The target is a SixA phosphatase family protein from Nigerium: MTTRTLLLMRHAEAAPSLGSDADRDLTEAGLADARLVGAWLSESIGHLDVVLCSAALRTRRTWSALQDAGVTAGRVEITPALYEASTSDLRDELAGVDDDARSVLLLGHAPGVPSLASWLVGRRGDPAALAQLDRGFPTATLARLTLTTPWNELGSGSAQLSGMRSPERF

The starting binder is a 71-residue minibinder: MTREEFIEKAREIIEKAFETGDLEKALKLGKKLLKEFPGDEQAKKALRQVEKMDPDEAIYYIYRALIDYLD

Modelled complex:
Amino acid sequence: MTTRTLLLMRHAEAAPSLGSDADRDLTEAGLADARLVGAWLSESIGHLDVVLCSAALRTRRTWSALQDAGVTAGRVEITPALYEASTSDLRDELAGVDDDARSVLLLGHAPGVPSLASWLVGRRGDPAALAQLDRGFPTATLARLTLTTPWNELGSGSAQLSGMRSPERF
Amino acid sequence: MTREEFIEKAREIIEKAFETGDLEKALKLGKKLLKEFPGDEQAKKALRQVEKMDPDEAIYYIYRALIDYLD
């Protein structure tokens, strides 16, 4: 049975728009939060086979901060398909990931990202992490999911929540 | 109704849906709750998005829209 890791992350704190919503950039606090999450992720996982990142500036800058902290990736896809995406849109993007990929980061937005996390895990996983998920999914929060399905067979309750990381814990 | 009261009701709707398996009822109640959420453009966006979803996906999306509401 092949075990895969899915990391679902909401972008860090962003400032109000100076132009379009897509051009909202991170606040200084948001950048600091992203760097803390990046440092933790660099030490815990280090390398990701695939990164799927929304094309919005705030998600791209969050990813840049993770990279600056030492996170590496085999393939990075920056796509408008994840911008303000529904749960179904996110699932469709994950379905396109090669089954050889064992670790995937999807970096996007609320409510889509936390919705996908809740739908995939249901009530399965670490009790403390599930309680955290129930309380909210603040900016820069990362959920770690474990699954044994191919990427195109994600279903309701098909994953387990193995961890939650929020910048307020740093 | 306060924001905290909306969130509490959303949690109750989700819990009841899992207990009974009646996802269509839970979805109806969740949509009503979103419509009653005052002055929130994110709630309106969520209502439009759930029209594209199966009921089990939509229920979680509504819940997250009420609890996570940023972006």

The site centers on target P111, P114, S115, S118 and W119, flanked by E84 to R91 and L133 to F137. Binder helix 4 lies across it, with helices 1 and 3 at the edges. All structures and binding outcomes here are computed, not measured. Each step mutates the template, meaning the best design so far.

## Step 1: positions 53 and 71

The variant with M to L at position 53 and D to K at position 71 is predicted to be affinity-enhancing. The binder's loop residue 53 shifts its packing from target S86 to S88, while position 71 gives up a marginal contact with target R10. Either mutation could be responsible, and both enter the template.

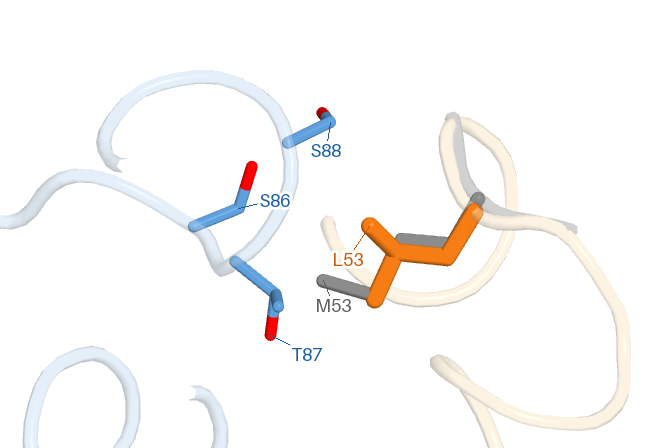
M to L at position 53 near target S86, T87 and S88, with the old side chain gray, the new one orange and target residues blue. The close-ups each come from a single predicted structure, whose polar contacts are dashed; the text counts only contacts that most of the models share.

## Step 2: positions 57 and 65

Set against the template, E to Q at position 57 with A to S at position 65 gives far inferior predicted binding, with no reliable pose. Binder E57 forms a salt bridge with target R91, which neutral glutamine cannot keep. Serine also puts a hydroxyl where binder A65 meets nonpolar target P111.

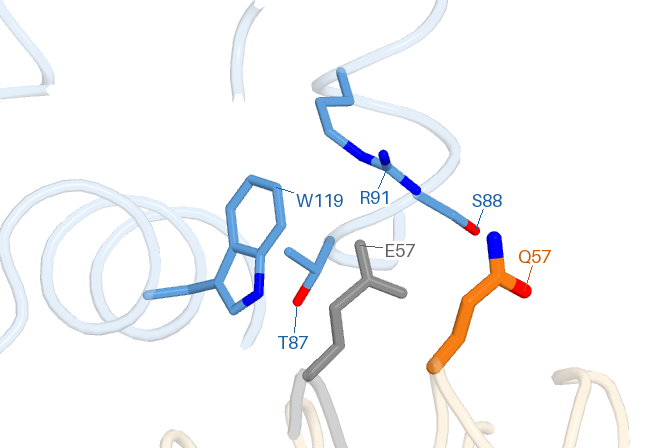
E to Q at position 57, overlaid on the template pose, with target T87, S88, R91 and W119.

## Step 3: position 64

With R to F at position 64, the binder is predicted to bind more tightly. Arginine's hydrogen bonds to target S118 and the L133 backbone give way to a ring nestled against target P111, P114, S115, L133 and G136. This largely nonpolar patch seems to suit an aromatic group, even though binder D68 loses contacts. F64 is carried forward.

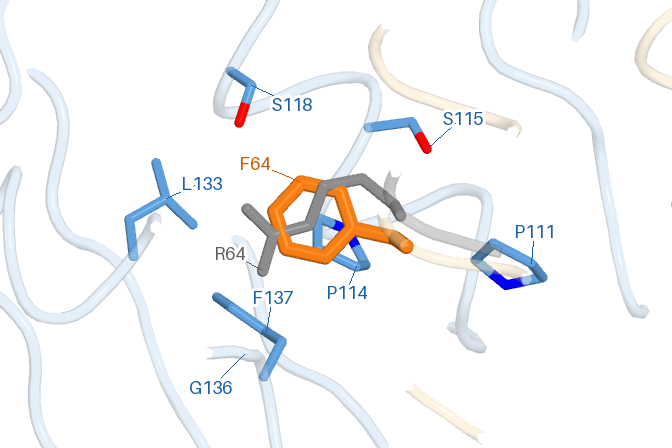
R to F at position 64 among target P111, P114, S115, L133 and G136.

## Step 4: positions 56 and 67

It would seem that D to Y at position 56 with I to D at position 67 leaves predicted affinity much lower. No dependable pose emerges. The template's D56 hydrogen-bonds to target W119, and its I67 rests on target R135 and G136. Added bulk at the first or charge at the second may be the cause.

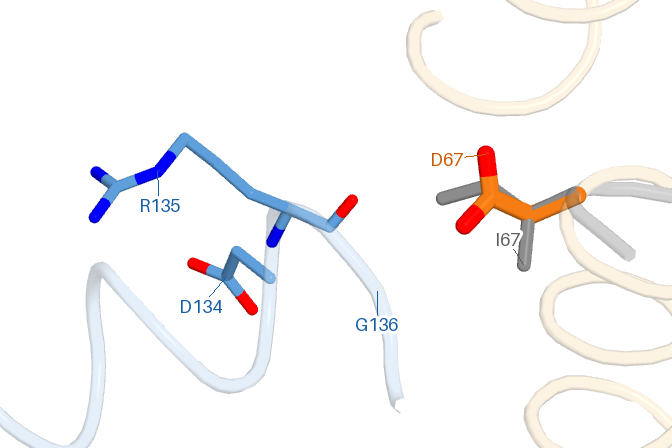
I to D at position 67 beside target D134, R135 and G136.

## Step 5: positions 18 and 56

Incorporating F to M at position 18 and D to Q at position 56 is expected to boost affinity. Binder helix 1 loses the contact between F18 and target D134. The longer Q56 hydrogen-bonds to target S156 in place of W119. Their separate effects are unknown, and both join the template.

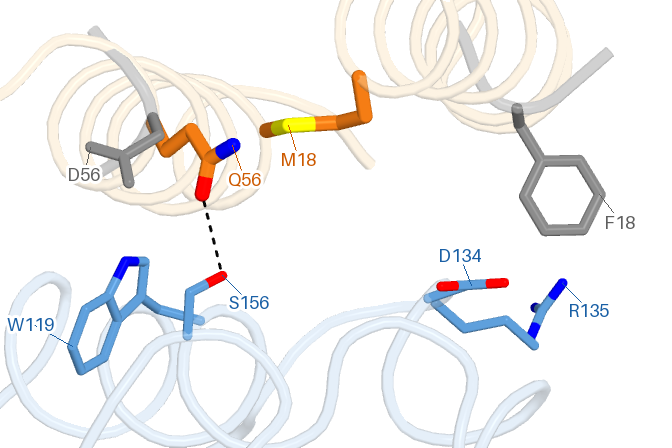
D to Q at position 56 and F to M at position 18, with target W119, D134, R135 and S156.

## Step 6: position 52

The K to D variant at position 52 is predicted to be strongly affinity-lowering. K52, in binder helix 3, only grazes target S86 and D89, and aspartate holds no lasting contact. That hardly explains the drop, though repulsion from target D89 is plausible.

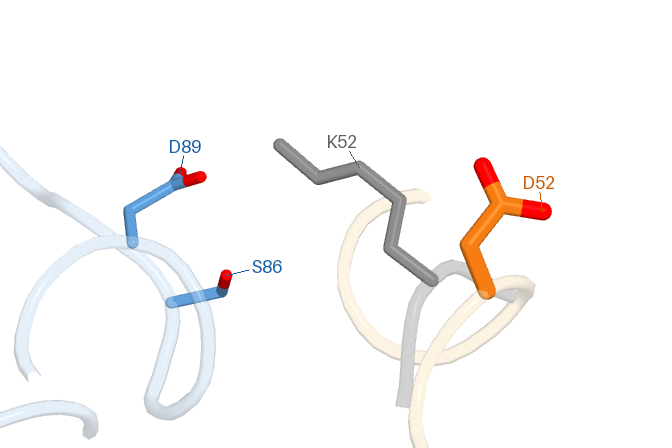
K to D at position 52 near target S86 and D89.

## Step 7: positions 11 and 64

Compared with the template, R to P at position 11 with F to L at position 64 has far inferior modelled binding and no trustworthy pose. Binder R11 only brushes target D134, but proline could disrupt helix 1. Leucine, meanwhile, removes the ring lying against target P111 and P114.

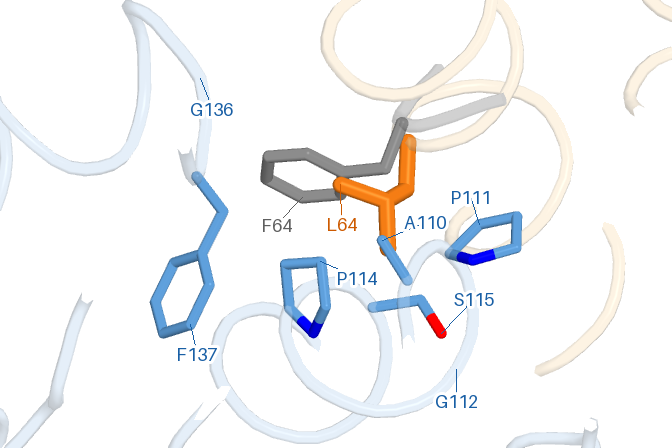
F to L at position 64, overlaid on the template pose, with target P111, P114, S115 and G136.

## Step 8: positions 4 and 56

With E to R at position 4 and Q to K at position 56, the binder is predicted to bind about as before. It loses the salt bridge to target R135 and the hydrogen bond to target S156, while binder R11 gains contact with target D134. Neither lost bond looks essential. The template stays.

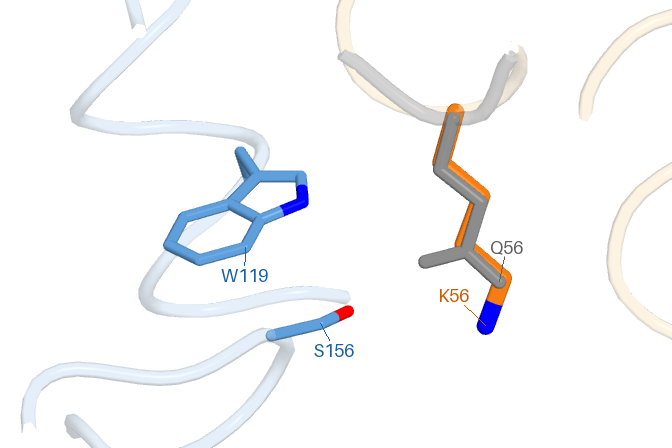
Q to K at position 56 near target W119 and S156.

## Step 9: positions 53 and 65

L to Y at position 53 with A to V at position 65 would seem to leave computed affinity far lower, without a credible pose. Binder L53 fits against target T87 and S88, and binder A65 against target P111. Both replacements are larger, so crowding is possible, and valine also favors helices less than alanine does.

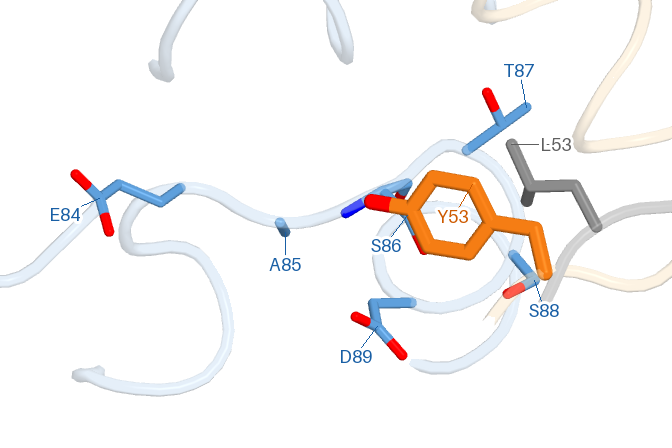
L to Y at position 53, overlaid on the template pose, with target S86, T87 and S88.

## Step 10: positions 15 and 68

Incorporating E to D at position 15 and D to L at position 68 should barely alter predicted affinity. Binder D15 turns a glancing contact with target R123 into a salt bridge. Position 68 trades its salt bridge with target R10 for packing against target A110. Gains and losses may cancel, and neither mutation is kept.

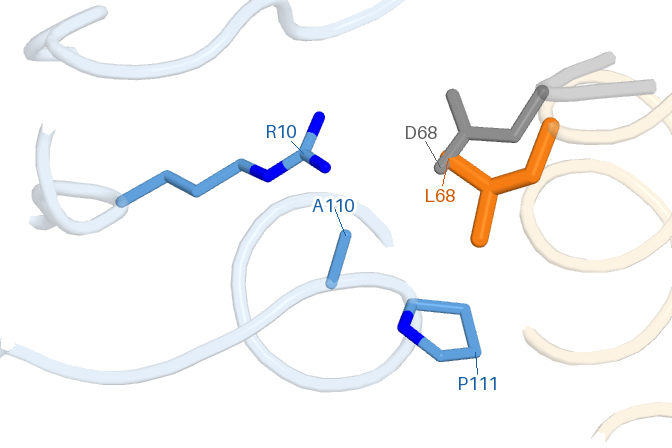
D to L at position 68 near target R10, A110 and P111.

## Step 11: positions 4 and 45

The variant with E to Y at position 4 and K to R at position 45 is predicted to be affinity-lowering. Binder R45 preserves lysine's salt bridge with target E84, while binder Y4 loses the one with target R135. Step 8 tolerates that same loss, so the contacts leave this result unexplained.

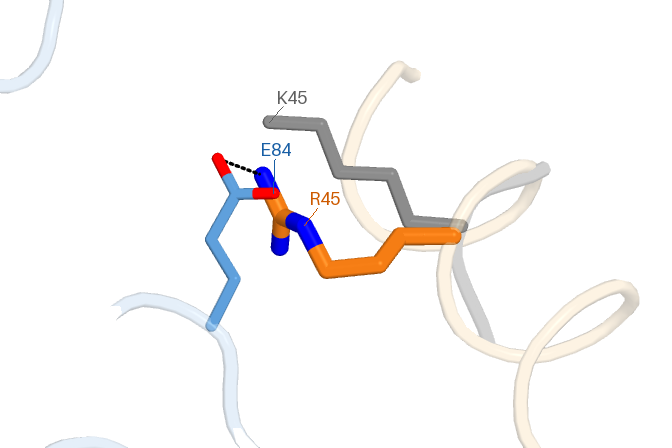
K to R at position 45 beside target E84.

## Step 12: positions 11 and 54

Against the template, R to M at position 11 with D to N at position 54 shows far inferior predicted binding. Position 11 loses its faint contact with target D134, and position 54 still skims target W119. The cause may be indirect: binder R3 and I67 let go of target R135, and binder K71 approaches the like-charged target R10.

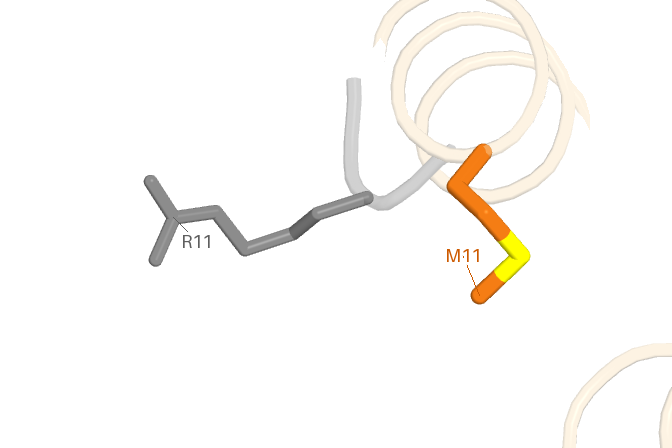
R to M at position 11, with the template overlaid on the new pose and no target residue near enough to draw.

## Step 13: positions 53 and 68

Given L to R at position 53 and D to N at position 68, the binder is expected to bind far more loosely, and its placement is uncertain. Arginine brings length and charge to the contact with target T87 and S88. Asparagine cannot keep the salt bridge to target R10, but step 10 tolerates losing it, which casts some suspicion on position 53.

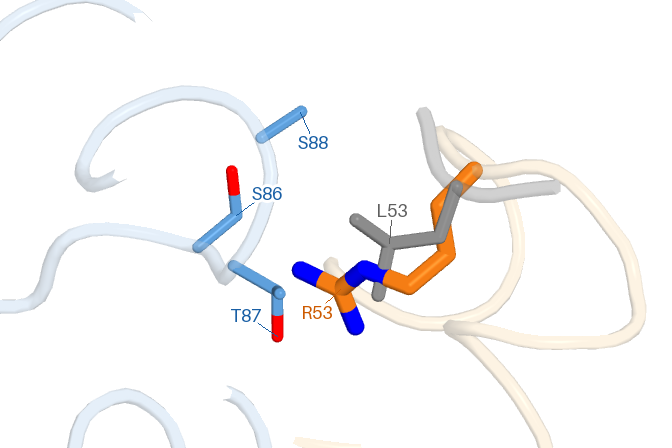
L to R at position 53 near target S86, T87 and S88.

## Step 14: positions 7 and 64

It appears that I to F at position 7 with F to K at position 64 leaves predicted affinity much lower, with no convincing pose. Phenylalanine may be too bulky where binder I7 leans on target R135. Lysine replaces the ring with a charge beside target P111 and P114, probably a poor match.

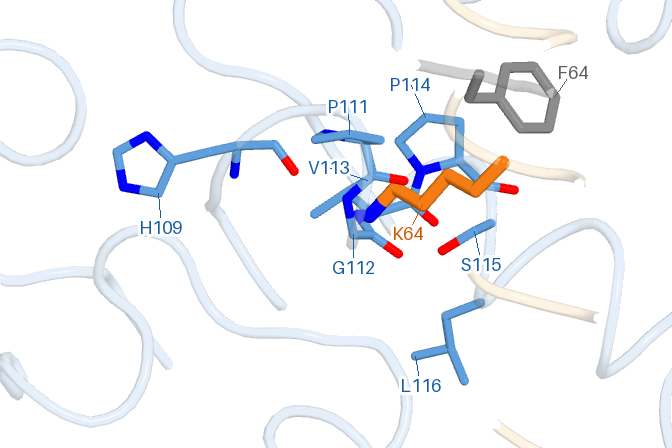
F to K at position 64, overlaid on the template pose, with target P111, P114 and S115.

## Step 15: positions 3 and 11

Incorporating R to N at both positions 3 and 11 is predicted to reduce affinity sharply, leaving the pose unresolved. Binder R3 hydrogen-bonds to the backbone of target R135, and binder R11 lies near target D134. Asparagine may be too short, and it could also weaken helix 1.

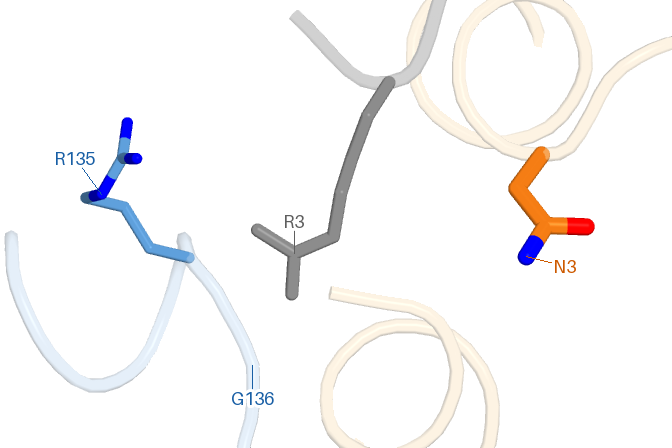
R to N at position 3, overlaid on the template pose, with target R135 and G136.

## Step 16: position 64

F to L at position 64, on its own, is predicted to be severely affinity-lowering and yields no reliable pose. This mutation is thus sufficient for a drop like that of step 7. Hydrophobicity alone seems inadequate: leucine probably cannot span target P111 to G136 as the ring does.

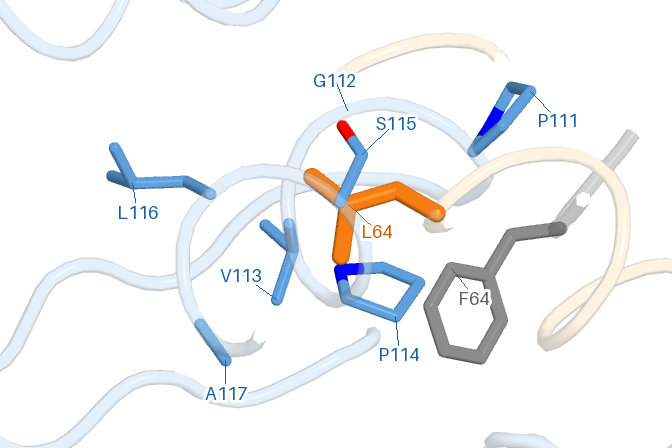
F to L at position 64, overlaid on the template pose, with target P111, G112, P114 and S115.

## Step 17: positions 60 and 67

Set against the template, Y to F at position 60 with I to Q at position 67 has far inferior computed binding. Binder F60 retains the packing against target S115, S118 and W119. Binder Q67 swaps packing on target R135 for a hydrogen bond to its backbone, while binder R3 and I7 lose R135 and binder Y63 stops packing against target D134. That edge seems to loosen, though the missing hydroxyl may also matter.

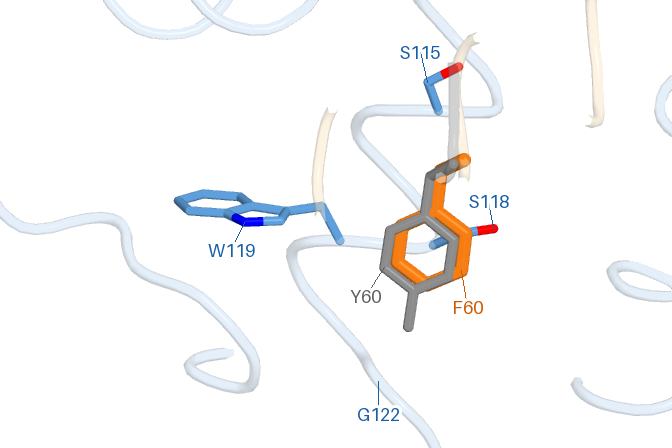
Y to F at position 60 with target S115, S118, W119 and G122.

## The resulting design

The overall best is the template from step 5: MTREEFIEKAREIIEKAMETGDLEKALKLGKKLLKEFPGDEQAKKALRQVEKLDPQEAIYYIYFALIDYLK

It carries M18, L53, Q56, F64 and K71, has a confidently modelled interface, and is predicted to bind far better than the start.

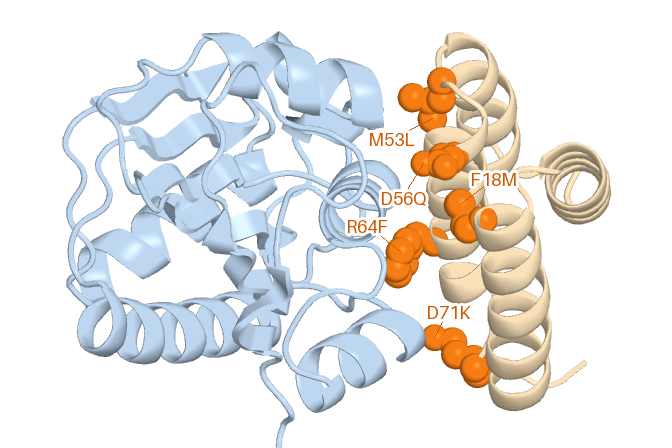
The final complex, target pale blue and binder pale orange, with side chains that differ from the start as orange spheres.

The predictions favor an aromatic face on binder helix 4. The clearest preference is F64 against target P111 and P114, where arginine does less well and leucine much worse. Binder Y60 and Y61 extend that face over target S115 and its neighbors.

Around it, the favored binder has small A65, aliphatic L53 and I67, acidic E57 facing target R91, and basic K45 facing target E84. Its R3, I7 and Y63 hold target D134 and R135, and every replacement of its R11 comes in a much poorer variant. These preferences rest on paired mutations or contacts alone, so they are less certain. Binder positions 4, 15, 56 and 68 tolerate some changes.

The predictions argue against aspartate at binder position 52 and against losing the ring at 64. More tentatively, they disfavor bulkier residues at 53 and 65 and polar ones at 67.